Nanobody variants against a bacterial Hpt domain-containing protein

Target, a bacterial Hpt domain-containing protein: MAFGYQHPSTDGRWILSEVGMRDEHDSDGGPILSSFRDDPEMTELIDYFVKALPERIAALEEAWQAADVASLKRIAHQLKGSAVGFGFEAIGQAACELEAPLAEAPVGEDVVSGIEAQFRRLVDLCSRAAMDAS

Starting nanobody binder, numbered sequentially along the chain: QVQLQESGGGLVQAGGSLRLSCAASGSIISRSVNGWYRQAPGKEREFVATISRSGSTYYADSVKGRFTISRDNAKNTVYLQMNSLKPEDTAVYYCAVKYLDEDSGFYLTRYWGQGTQVTVSS

The predicted pose of the binder on its target:
Amino acid sequence: MAFGYQHPSTDGRWILSEVGMRDEHDSDGGPILSSFRDDPEMTELIDYFVKALPERIAALEEAWQAADVASLKRIAHQLKGSAVGFGFEAIGQAACELEAPLAEAPVGEDVVSGIEAQFRRLVDLCSRAAMDAS
Amino acid sequence: QVQLQESGGGLVQAGGSLRLSCAASGSIISRSVNGWYRQAPGKEREFVATISRSGSTYYADSVKGRFTISRDNAKNTVYLQMNSLKPEDTAVYYCAVKYLDEDSGFYLTRYWGQGTQVTVSS
């Protein structure tokens, strides 16, 4: 089973693709490592991103408790745009999957009750991001 | 808008030294990962050296012990001191700056210089 990103198309839309041959089975709870972890240019930058994630998780959880669709959408959008650049493709994918239904929801409709799995996956992946396996 | 201006390239005999400079418009050097890359004719652009935001340095194996990256935050400039130059060091050298925008969701932006030619004659 593979998660795909939407690729940019000629009209700017993302098109899902198999990014890697990676097994997307992440239920073991182990750390998620950056695909750029061996790049010396990226080490300190990845650390800054990872250290910011607890604050982003707290904001996601607060927005979830409040059913705050605008905040959920904004935070998911930011993570979609940034996480891939730091080598956390699974976080980017999960953020995209959360953002999409939020972006398309009619005004006043309770979209939050239908996206709990997407929310919990994004929070789980963010909580497991690490610099190394230790 | 950030612009990078490189200088210090030229022709030098093997065993000689050059110092490359990369001056950035705006005060971004201290908040960025700064690097040097090079591209020889017919080859892919390759990593040479990087200096992190905290000042940690990393070098390609081919230049360790001969090249030193540094920066001057007050002058918003990154340097590459190249000693014991070899003909194999002949390339166009590019300054790279990776700026982390912490205020807009941790977006990473990369800036490149236009390159400066280094030619090492035997």

All structures and shifts in binding described here came from computation, with nothing measured.

The first variant, G105F, replaced a glycine in the binder's CDR3 whose backbone hydrogen-bonded to target S82. Predicted affinity stayed about the same, so the starting design remained the running best. The new ring reached target F49, A52, R56, Q78 and L79, but losing the hydrogen bond may have offset that packing.

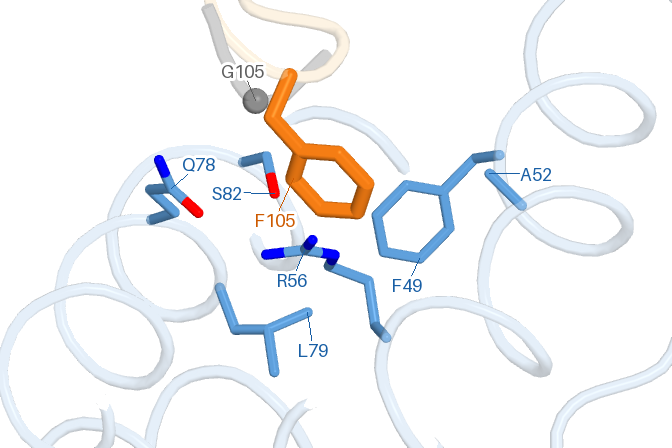
G105F beside target F49, A52, R56, Q78, L79 and S82, with the old residue gray, the new one orange and target residues blue. Each close-up shows one of several predicted models, with close polar atoms joined by dashes; only those that persist from model to model count as bonds in the text.

L108P changed a CDR3 leucine that lay against target M42, L45 and F86. Predicted affinity was lower, and the complex could not be modelled reliably. Proline probably gave up hydrophobic contact and constrained the loop's backbone.

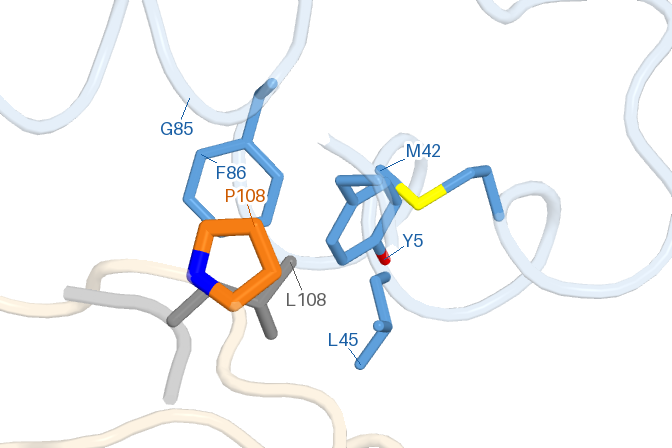
L108P with target M42, L45, G85 and F86.

In CDR2, Y58R replaced a tyrosine resting on target P40. This swap lowered predicted affinity and left the binder's placement uncertain. A flexible, charged arginine may have covered the proline less well than a flat ring did.

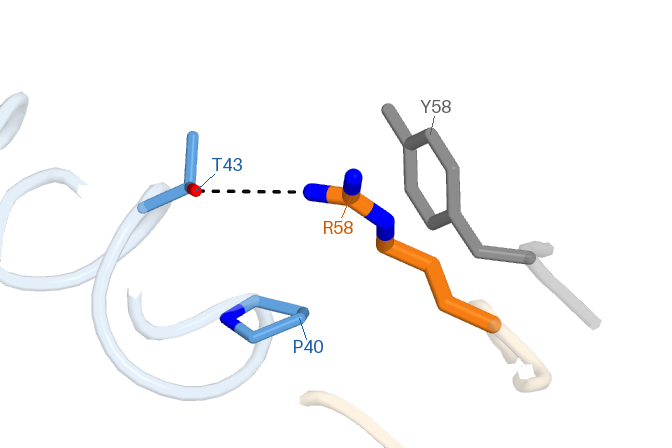
Y58R with target P40 and T43.

V33F enlarged a CDR1 valine that touched target E41 and L45. The variant had lower predicted affinity. No dependable structure emerged, but the ring was plausibly too bulky for the space.

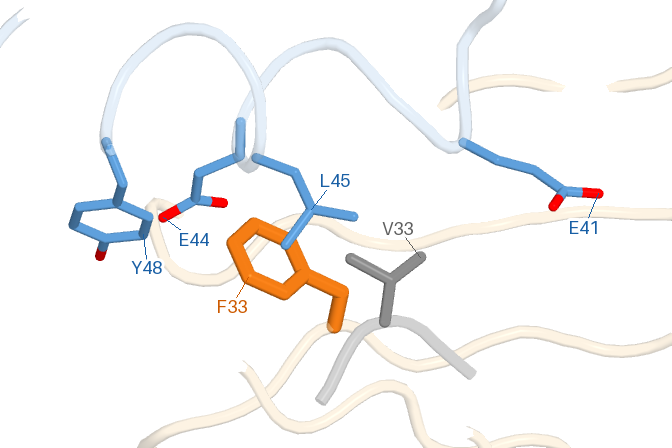
V33F with target E41, E44, L45 and Y48.

R53Y replaced a CDR2 arginine that leaned on target Y48 and hydrogen-bonded through its backbone to target E44. Predicted affinity came out lower, with no clear binding arrangement. The positive charge may have been useful near the acidic target E44.

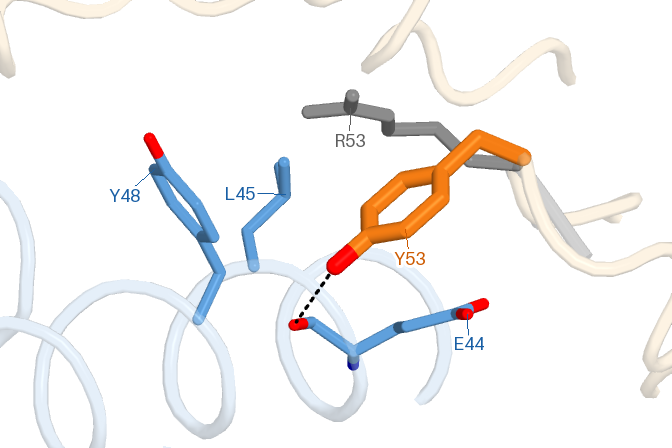
R53Y with target E44, L45 and Y48.

K98F exchanged a CDR3 lysine that contacted target E41 and L45 and formed a salt bridge with that glutamate. Predicted affinity was higher, and this variant became the running best. The phenylalanine lay against target E41. Elsewhere, binder F47 gained contact with target P40, and binder F106 traded target F49 for R56. A partly buried lysine may have cost more in lost hydration than its salt bridge repaid.

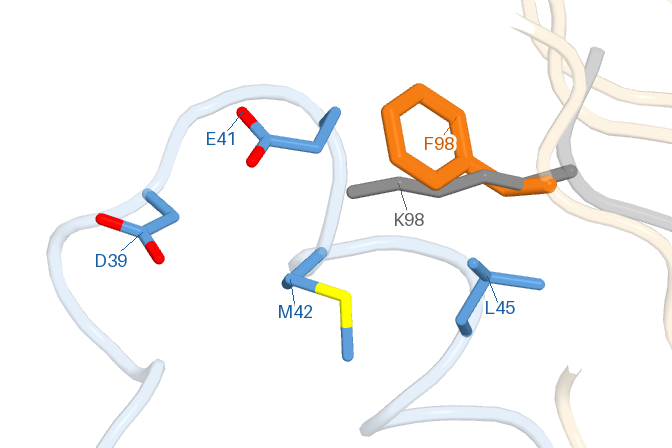
K98F with target D39, E41, M42 and L45.

G105F/F106L altered neighbouring CDR3 residues. In the running best, binder G105 only grazed target R56, Q78 and S82, while binder F106 met target Y48, A52 and R56. The pair gave higher predicted affinity and was carried forward with K98F. Binder F105 now contacted target F49, A52, R56, Q78 and L79, and binder L106 sat among target Y48, F49 and F86. Since G105F alone had made little difference, the smaller leucine may have made room for the ring, though K98F could also have mattered.

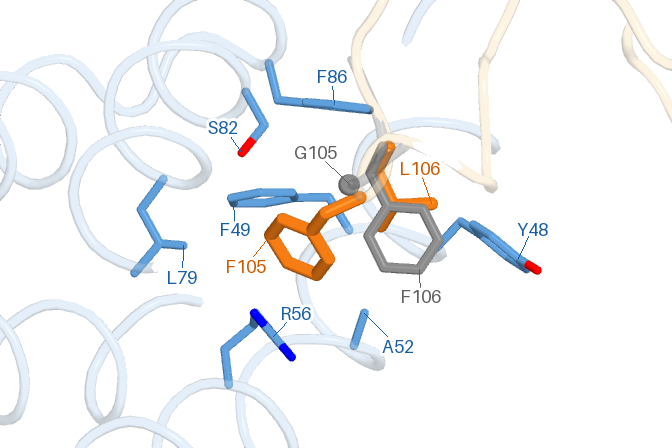
G105F/F106L with target Y48, F49, A52, R56, L79, S82 and F86.

V33F/F105Y enlarged the binder's valine beside target E41 and L45 and added a hydroxyl to its ring against target F49, A52, R56, Q78 and L79. Predicted affinity was far lower, and no trustworthy model resulted. V33F had already hurt on its own, and burying a polar hydroxyl may have added to the cost.

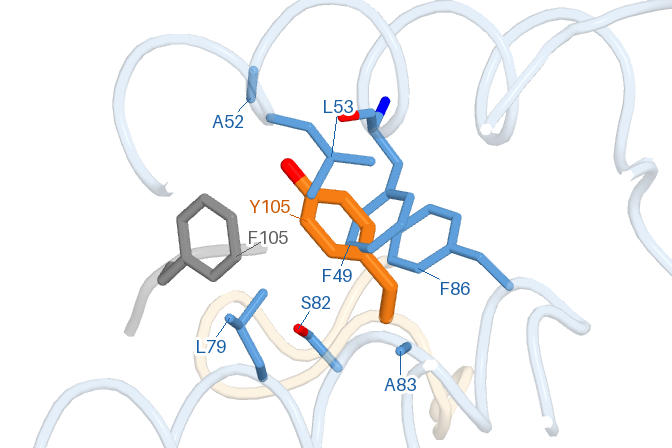
F105Y, overlaid on the earlier design's pose, with target F49, A52, L53, L79 and F86.

V33N/S54E made that same valine polar and replaced a CDR2 serine hydrogen-bonded to target E44. The result was much lower predicted affinity, without a reliable placement. Lost hydrophobic contact with target L45 or repulsion from target E44 could each have been responsible.

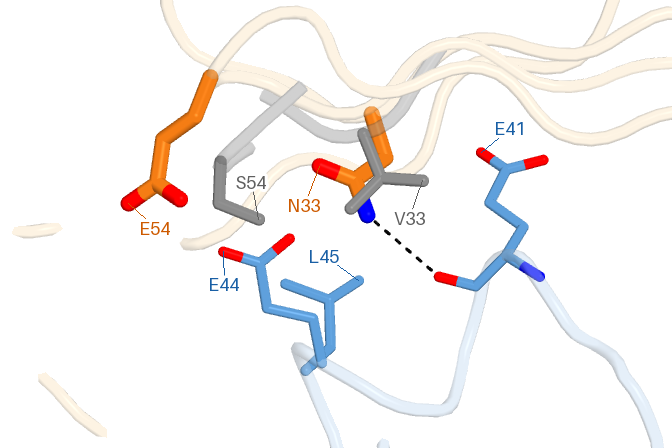
V33N/S54E with target E41, E44 and L45.

F98Y/L108M changed the CDR3 phenylalanine on target E41 and the leucine on target M42, L45 and F86. Together the swaps lowered predicted affinity. Binder Y98 shifted to target M42 and L45, while binder M108 touched target M42, G85 and F86. Binder R110 lost its hydrogen bond to the backbone of target G85, which perhaps contributed, although neither swap could be singled out.

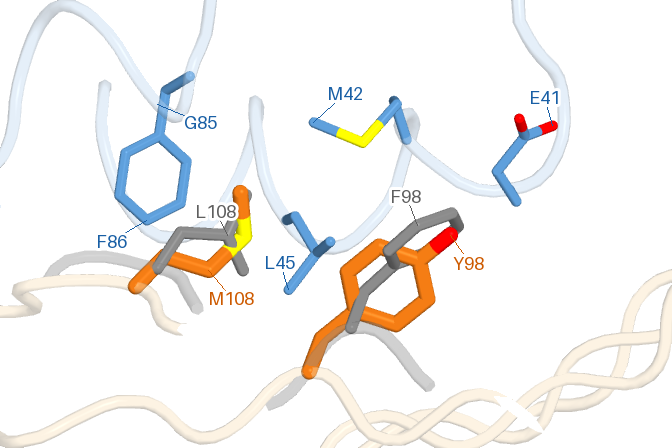
F98Y/L108M with target E41, M42, L45, G85 and F86.

F105G removed the CDR3 ring that contacted target F49, A52, R56, Q78 and L79. Predicted affinity was far lower than for the running best. The glycine merely brushed target Y48, binder L106 left target F86, and binder S54 lost its hydrogen bond to target E44. A new salt bridge from binder R53 to target E44 and contact between binder Y107 and target S82 did not compensate. This single swap suggested that the ring anchored the loop in this background.

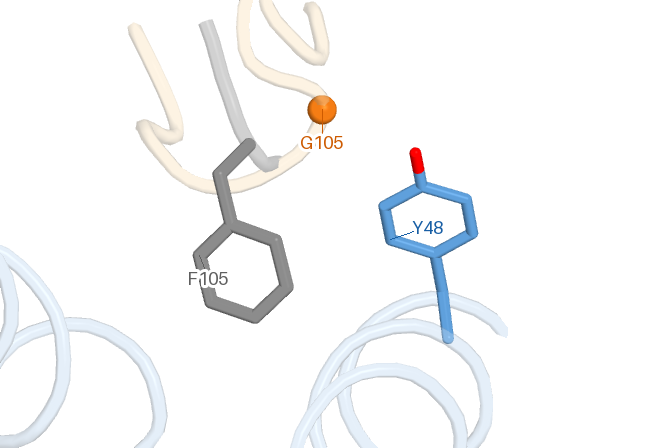
F105G near target Y48, with the old binder overlaid on the new pose.

F105T/R110M put a small polar residue in place of that ring and replaced the CDR3 arginine hydrogen-bonded to the backbone of target G85. This variant's predicted affinity was much lower, and its interface remained unresolved. Threonine probably could not fill the ring's space, and methionine's side chain could not donate the hydrogen bond.

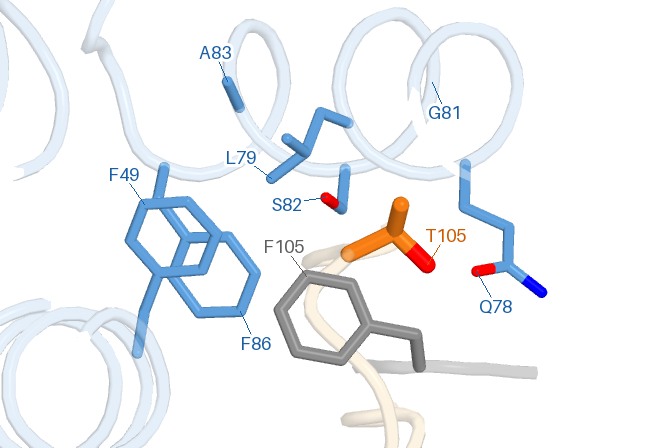
F105T, overlaid on the earlier design's pose, with target F49, Q78, L79, S82 and F86.

L100V shortened a CDR3 leucine that touched target L45, Y48 and F86. Predicted affinity was higher, so the swap joined the running best. The valine contacted only target F86, and binder L108 lost contact with target L45. These contacts did not explain the gain, though a compact, branched side chain may have suited the loop's shape.

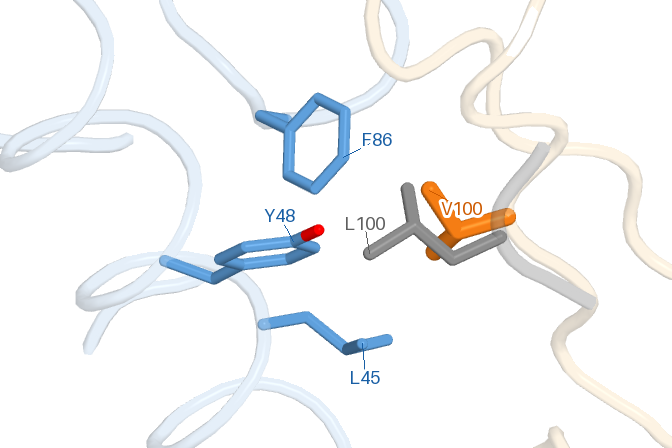
L100V with target L45, Y48 and F86.

L108P was then made in the new running best, where the leucine lay against target M42 and F86. Predicted affinity proved far lower, with no credible model of the complex. As before, lost packing and a distorted backbone were likely causes.

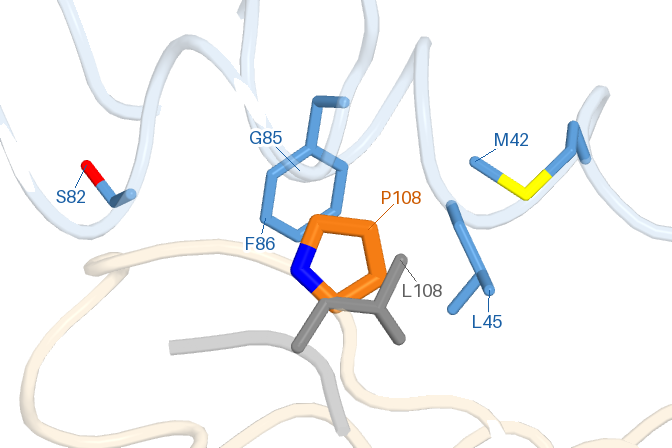
L108P, overlaid on the earlier design's pose, with target M42, L45, S82, G85 and F86.

V33T/R110Q changed the CDR1 valine beside target E41 and L45 and the CDR3 arginine that touched target F36 and hydrogen-bonded to the backbone of target G85. Much lower predicted affinity followed, and the binder could not be placed with confidence. Threonine may have been too polar, or glutamine too short to keep the arginine's contacts.

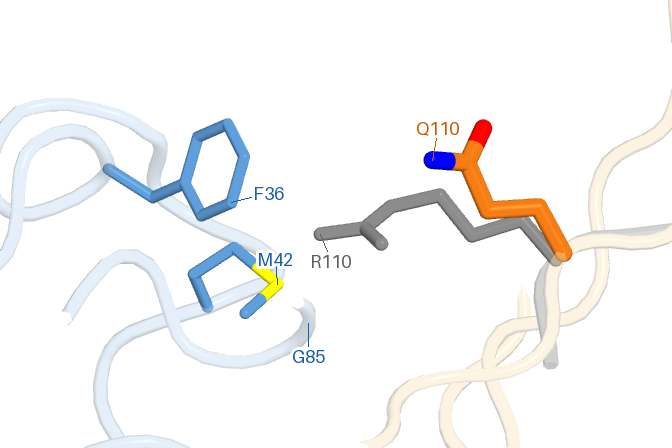
R110Q, overlaid on the earlier design's pose, with target F36, M42 and G85.

S54H replaced the CDR2 serine whose backbone and side chain both hydrogen-bonded to target E44. Predicted affinity hardly moved, and the running best was kept. Histidine made only glancing contact with that glutamate, suggesting that the bonds had added little, perhaps because water could substitute for them.

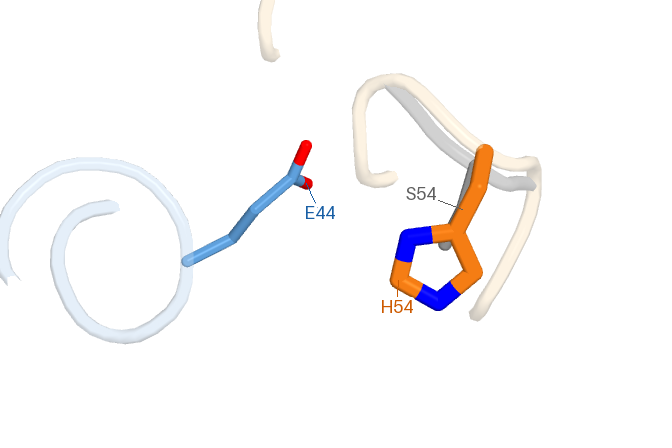
S54H near target E44, with the old binder overlaid on the new pose.

T50P/S52Q changed a CDR2 threonine against target E41 and a serine that just reached target E44. With predicted affinity essentially unchanged, the pair was not carried forward. The proline kept the contact with target E41, while the glutamine touched target E41 and E44 and hydrogen-bonded to the backbone of target P40. Binder F98 gained contact with target M42, but binder R53 lost its backbone bond to target E44, so gains and losses may have cancelled.

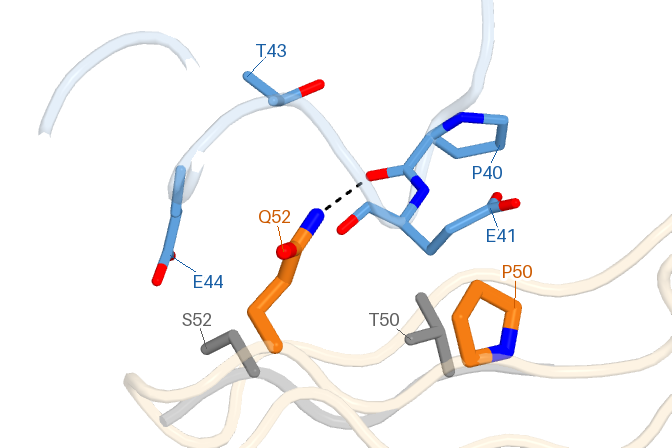
T50P/S52Q with target P40, E41, T43 and E44.

The overall best design carried K98F/L100V/G105F/F106L, all in CDR3. Its predicted affinity was far higher than that of the starting design, and its interface was modelled with confidence.

Best design: QVQLQESGGGLVQAGGSLRLSCAASGSIISRSVNGWYRQAPGKEREFVATISRSGSTYYADSVKGRFTISRDNAKNTVYLQMNSLKPEDTAVYYCAVFYVDEDSFLYLTRYWGQGTQVTVSS

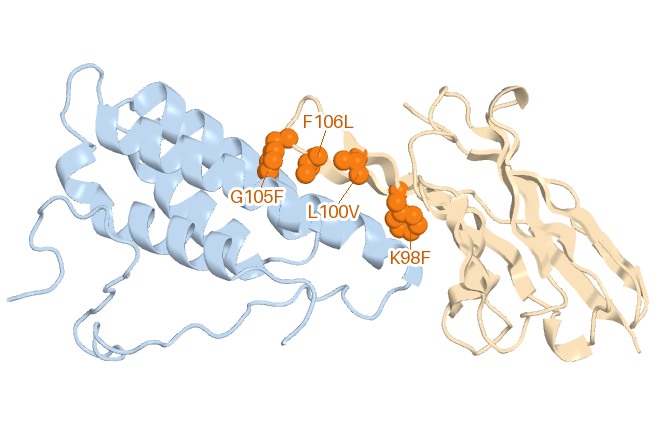
The whole final complex, with the target pale blue, the binder pale orange and side chains that differ from the start as orange spheres.

The predictions favored hydrophobic CDR3 side chains fitted to the target's helices. The clearest case was binder F105, against target F49, A52, R56, Q78, L79 and S82, paired with binder L106 on target Y48, F49 and F86. They also favored phenylalanine over lysine at binder position 98, even beside target E41, along with a compact valine at 100 and a leucine at 108, both touching target F86. Around this core, they supported keeping the binder's small, nonpolar V33, aromatic Y58 and positively charged R53. Binder R110 also looked worth keeping for its bond to target G85, although it was only changed alongside other swaps. Binder positions 50, 52 and 54 tolerated some change without benefit. The swaps to avoid, by these predictions, were proline at 108, a bulky ring at 33 and removal of the ring at 105, with weaker evidence against polar residues at 33 and an acidic one at 54.